User: What surface does this 75-residue minibinder cover on its target, a nucleotidyltransferase domain-containing protein from Chloroflexota?

Target: MISPEKMAEYRRTAQKRQATAVAKLDERFALGQTIARELADLLRADFGAEQVFLFGSLTDRDLFHTRSDIDLAAWGIAEGRYLAAVAAVTGHQTAFSVDLVRLVETEGIAL

Starting binder: QDFRILASGGARLDPDALRAINAARTLDSVRATRAQVKSPDELEALIAALEKQKSVPPEALRLLREYLAEFKARQ

Expert: It covers the target's strand around Phe53 and Leu54, a neighboring patch including Asp99 and Val101, and the helix bearing Leu83. All structures and binding outcomes here are predictions and may be mistaken.

User: What does Ile5 to Thr do in the binder's strand?

Expert: The model finds binding about as likely as before. Both side chains rest against the target's Thr59, so the smaller, polar one seems tolerated. The starting design remains the running best.

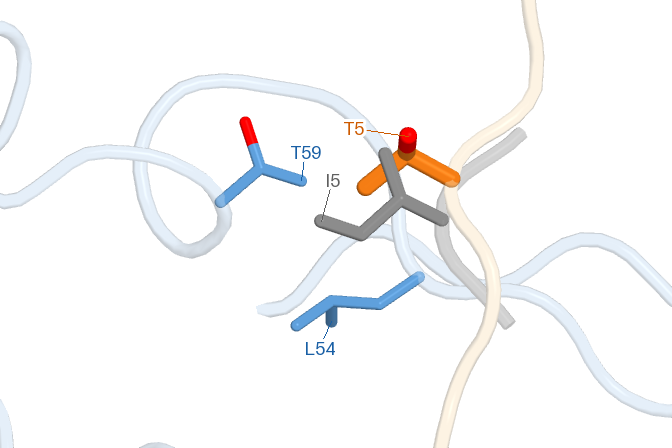
Ile5 to Thr near the target's Leu54 and Thr59, with the old side chain gray, the new one orange and target residues blue. These views use one predicted model apiece and draw its polar contacts as dashes; the text follows the consensus of the predictions, so the two can differ.

User: And Leu46 to Ile, in the second helix?

Expert: This variant is more likely to bind, by the model, and becomes the running best. Either residue touches the target's Leu83, but now the binder's Val30 and Thr33 do too, while Ser29 loses contact. Branching nearer the backbone may fit the helices better around that hydrophobic side chain.

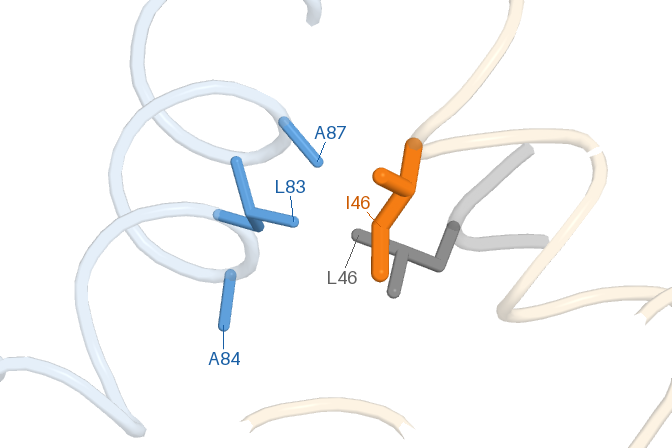
Leu46 to Ile beside the target's Leu83, Ala84 and Ala87.

User: What about Asp2 to Asn with Leu6 to Ile, flanking the strand?

Expert: Predicted binding becomes more likely, and both are carried forward. Position 2 trades a salt bridge with the target's Arg37 for hydrogen bonds to the backbone of Glu50 and Val52. Ile6 keeps leucine's contacts with the target's Phe53, Leu54 and Phe55. Extended strand pairing may help, but neither substitution is tested alone.

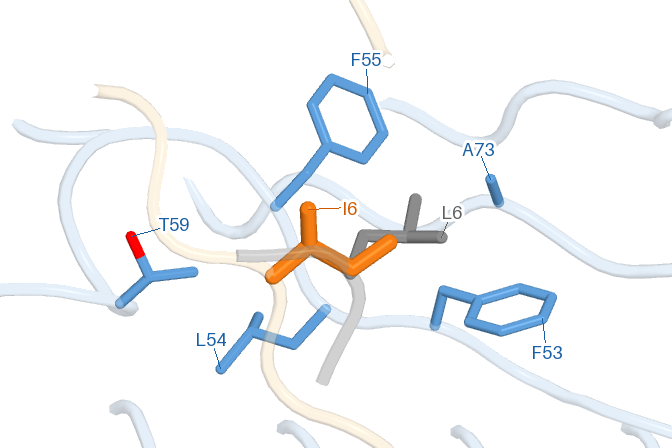
Leu6 to Ile with the target's Phe53, Leu54 and Phe55.

User: How does Ser29 to Lys fare in the first helix?

Expert: It is far less likely to bind, by the model. Serine sits against the target's Leu83, whereas lysine lies against Tyr82, and the binder's Arg25 loses its hydrogen bond to the target's Arg102 backbone. A long, charged chain probably fits poorly here.

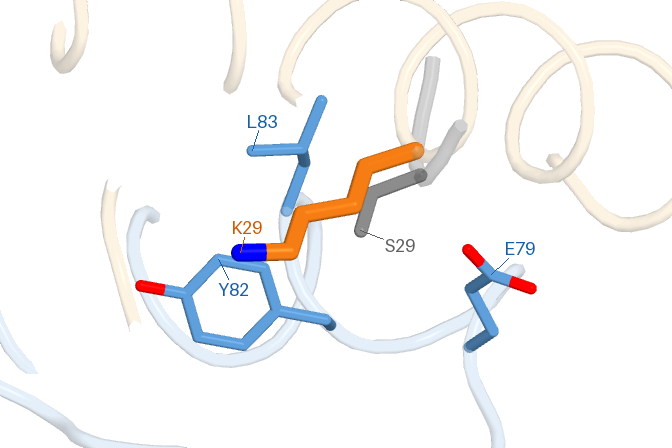
Ser29 to Lys near the target's Glu79, Tyr82 and Leu83.

User: And Arg19 to Tyr with Ala32 to Gly, in that same helix?

Expert: The model rates binding less likely. Tyrosine touches the target's Phe55, Asp99 and Val101 and hydrogen-bonds to Asp71, but gives up arginine's salt bridges to both aspartates. Glycine loses alanine's contact with the target's Glu79 and may loosen the helix. Either could be responsible.

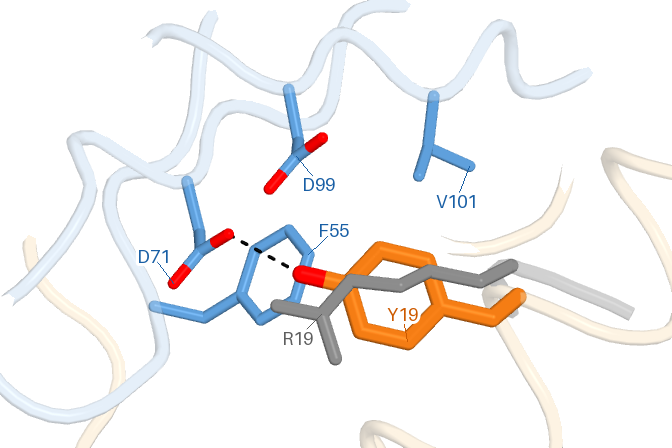
Arg19 to Tyr among the target's Phe55, Asp71, Asp99 and Val101.

User: What happens with Arg25 to Gln and Lys38 to Glu?

Expert: The predicted chance of binding falls. Gln25 keeps the hydrogen bond to the target's Arg102 backbone but loses the Glu107 salt bridge and Val104 contact. Glu38, in a loop, removes a like-charge pairing with the target's Arg81 but finds no lasting partner.

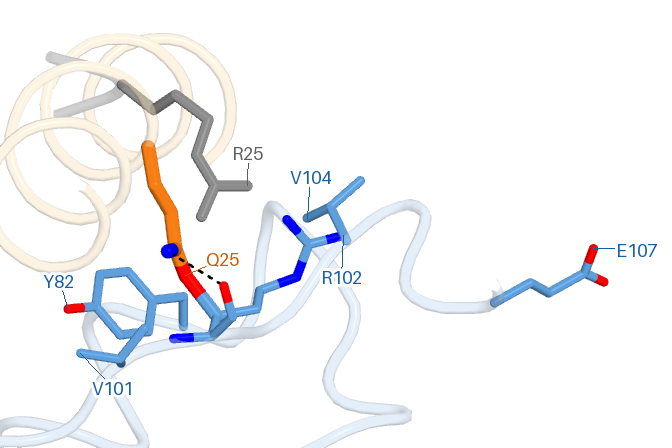
Arg25 to Gln near the target's Arg102, Val104 and Glu107.

User: And Phe3 to Trp with Arg19 to Asn?

Expert: Binding is much less likely in the model. Phe3, in the strand, nestles among the target's Ala36, Arg37, Ala40, Val52, Leu54 and Leu72. Tryptophan retains only Leu54, suggesting it is too bulky. Asn19 also loses both salt bridges, so the cause may be shared.

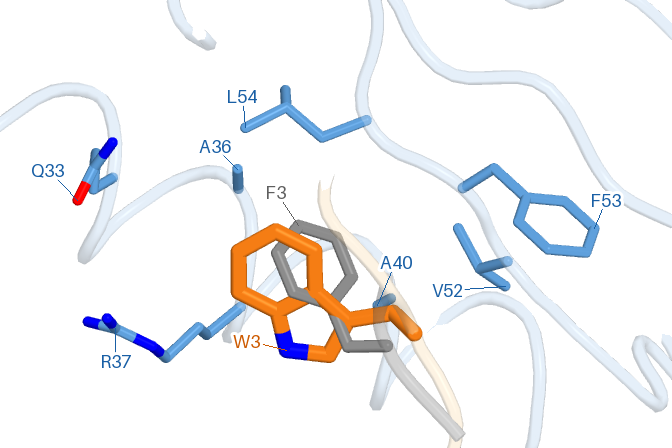
Phe3 to Trp by the target's Ala36, Arg37, Ala40 and Leu54.

User: What about Ala32 to Arg with Lys38 to Leu?

Expert: The model makes this variant far less likely to bind. It cannot place the binder reliably, so the new contacts are unknown. Arginine might crowd the spot where alanine meets the target's Glu79, but that is a guess, and Leu38 could contribute.

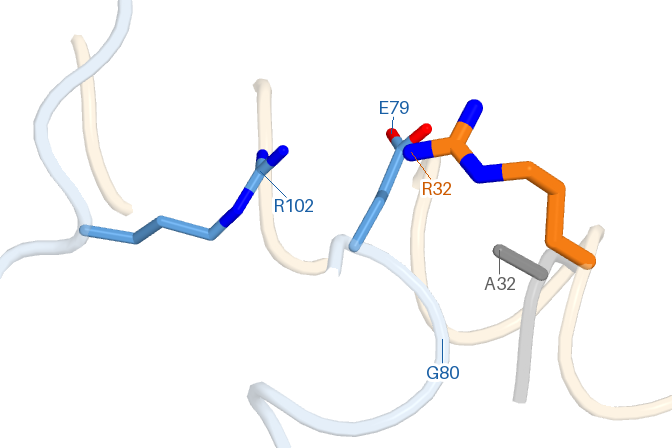
Ala32 to Arg, with the variant laid onto the earlier pose, near the target's Glu79, Gly80 and Arg102.

User: And Asp28 to Lys with Glu42 to Trp?

Expert: The modelled likelihood of binding drops sharply. Lys28, in the first helix, removes a like-charge pairing with the target's Glu79 and touches it. However, Trp42, in the second, gives up glutamate's salt bridge to the target's Arg81 and contact with Ala84, gaining nothing steady. That loss may outweigh any relief.

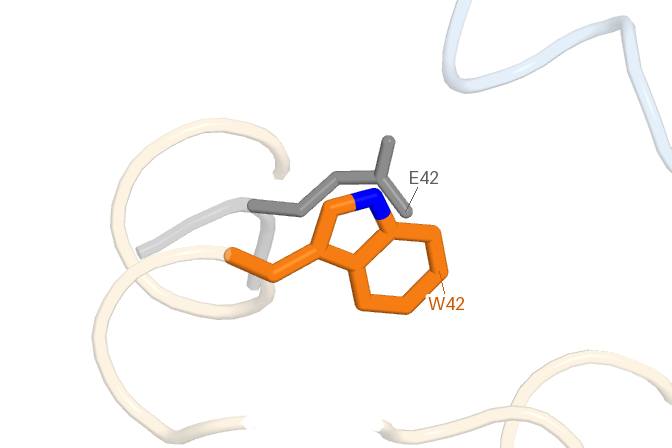
Glu42 to Trp, with the old binder laid onto the new pose and no target residue near enough to draw.

User: How about Ile6 to Gln with Leu50 to Met?

Expert: The predicted odds of binding are essentially unchanged, so neither is kept. Gln6 loses the target's Phe53 but retains Phe55 and the backbone bond to Leu54. Met50, in the second helix, adds the target's Val86 to its Leu83 contact. The effects may be small or may cancel.

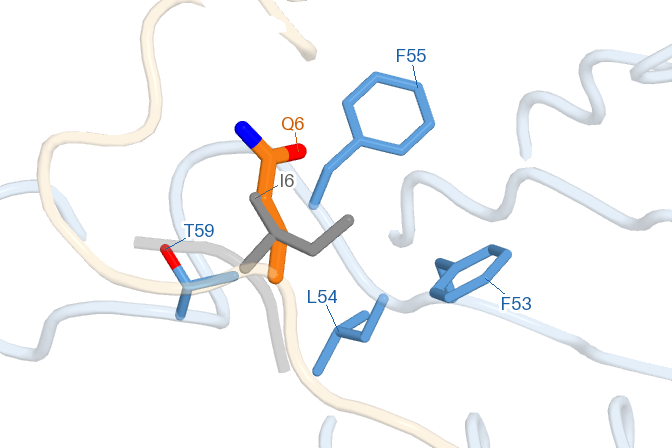
Ile6 to Gln beside the target's Phe53, Leu54 and Phe55.

User: What does Asp28 to Tyr do?

Expert: It leaves the binder less likely to bind, by the model. The like-charge pairing with the target's Glu79 disappears, but tyrosine only grazes that residue. Contacts elsewhere shuffle without clearly explaining the decline.

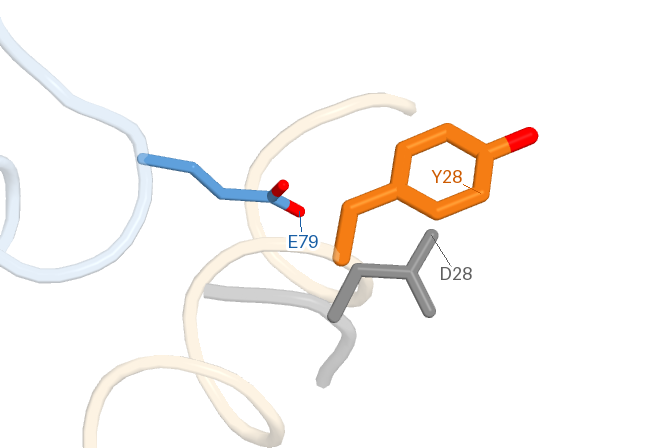
Asp28 to Tyr next to the target's Glu79.

User: And Arg25 to Gln with Leu50 to Ala?

Expert: Binding comes out less likely in the prediction. Gln25 keeps only the target's Val104, while Ala50 loses Leu83 and just brushes Val86. Both Gln25 variants forfeit the salt bridge to the target's Glu107, which suggests it matters, though each carries a second substitution.

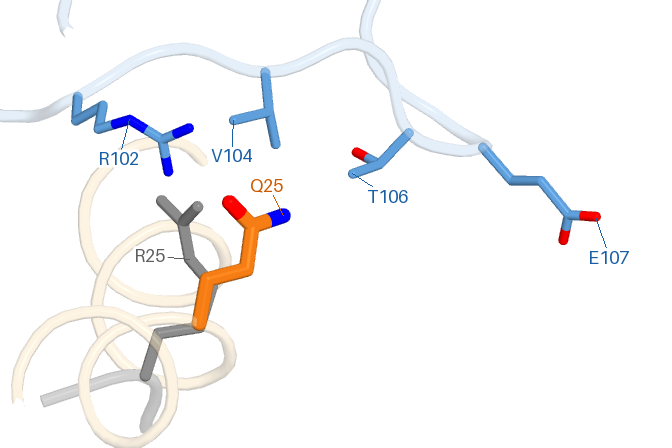
Arg25 to Gln with the target's Arg102, Val104 and Glu107.

User: What about Gln1 to Glu with Asn22 to Ile?

Expert: By the model, this pair is more likely to bind, and it becomes the running best. Glu1 loses a hydrogen bond to the target's Asp41. In the first helix, Ile22 gives up hydrogen bonds to the target's Tyr82 and the Leu100 and Arg102 backbone, and lies against Asp99 and Val101. The binder's Thr26 and Thr33 gain contact with the target's Leu83, although Arg19 loses its bridge to Asp71. Hydrophobic packing may be worth more here than those polar bonds.

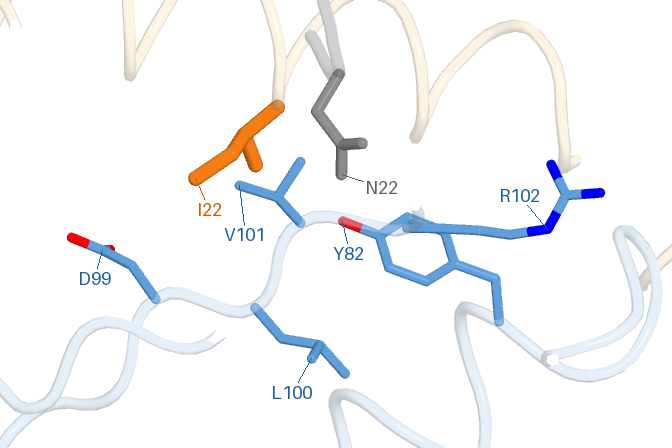
Asn22 to Ile among the target's Tyr82, Asp99, Val101 and Arg102.

User: And Phe3 to Ile with Leu64 to Pro?

Expert: The model considers binding far less likely. Ile3 leaves phenylalanine's pocket and touches only the target's Phe53. Position 64 goes from skimming the target's Leu83 to no steady contact, and proline may also disrupt the binder's third helix.

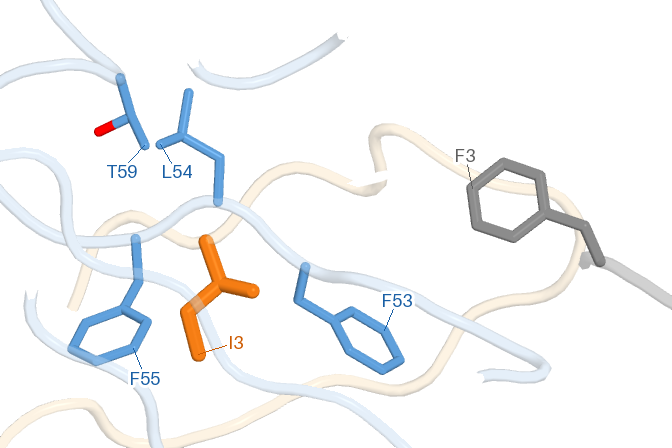
Phe3 to Ile, with the old binder laid onto the new pose, near the target's Phe53, Leu54 and Phe55.

User: What if Ile22 goes back to Asn?

Expert: The variant is predicted to be less likely to bind. Asparagine recovers hydrogen bonds to the target's Tyr82 and Arg102, but the binder's Arg25 loses its own to Arg102, and Thr26 leaves the target's Leu83. Since Glu1 stays, this isolates isoleucine as the favored residue.

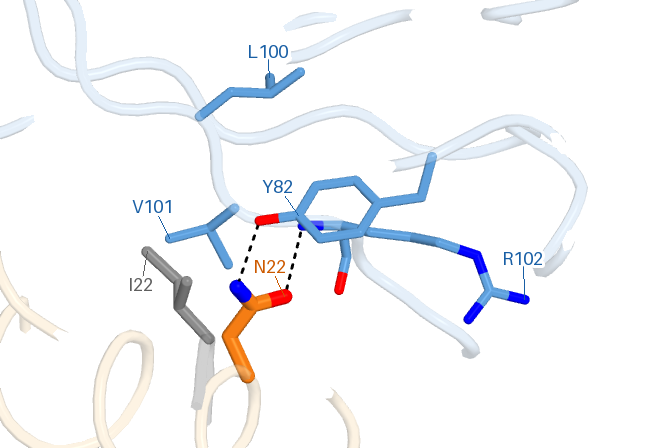
Ile22 to Asn, with the old binder laid onto the new pose, near the target's Tyr82, Val101 and Arg102.

User: And Ile22 to Asn together with Ser29 to Lys?

Expert: Here the modelled chance of binding is much lower. Asn22 regains its hydrogen bonds, Lys29 again exchanges the target's Leu83 for Tyr82, and the binder shifts position. The drop exceeds that for Asn22 alone, consistent with lysine fitting poorly.

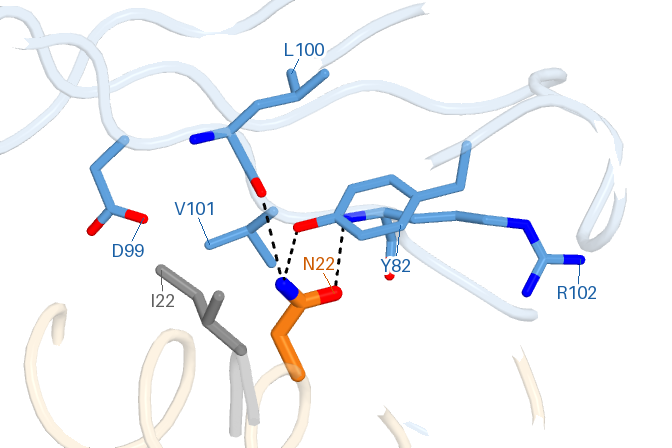
Ile22 to Asn beside the target's Tyr82, Leu100, Val101 and Arg102.

User: Which design is best overall, and what does this target want?

Expert: The best carries Gln1 to Glu, Asp2 to Asn, Leu6 to Ile, Asn22 to Ile and Leu46 to Ile. The model finds it far more likely to bind than the start and is confident in its interface.

Final binder: ENFRIIASGGARLDPDALRAIIAARTLDSVRATRAQVKSPDELEAIIAALEKQKSVPPEALRLLREYLAEFKARQ

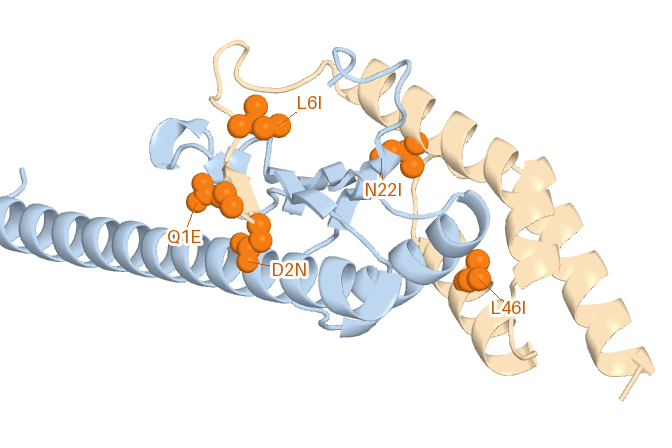
The final complex, with the target pale blue, the binder pale orange and side chains that differ from the start as orange spheres.

The predictions favor a binder strand paired with the target's Val52 and Leu54 backbone, with Phe3 filling the adjacent pocket. They favor branched hydrophobic residues at binder positions 22 and 46, against the target's Val101 and Leu83 respectively, and a small residue at 29. With less certainty, they favor keeping Ala32, and Arg25 and Glu42 opposite the target's Glu107 and Arg81.

Binder positions 5 and 6 appear more forgiving. The substitutions to avoid are Lys at 29, Tyr at 28 and Asn at 22, and probably replacements of Phe3 or Arg19, though those are seen only in pairs.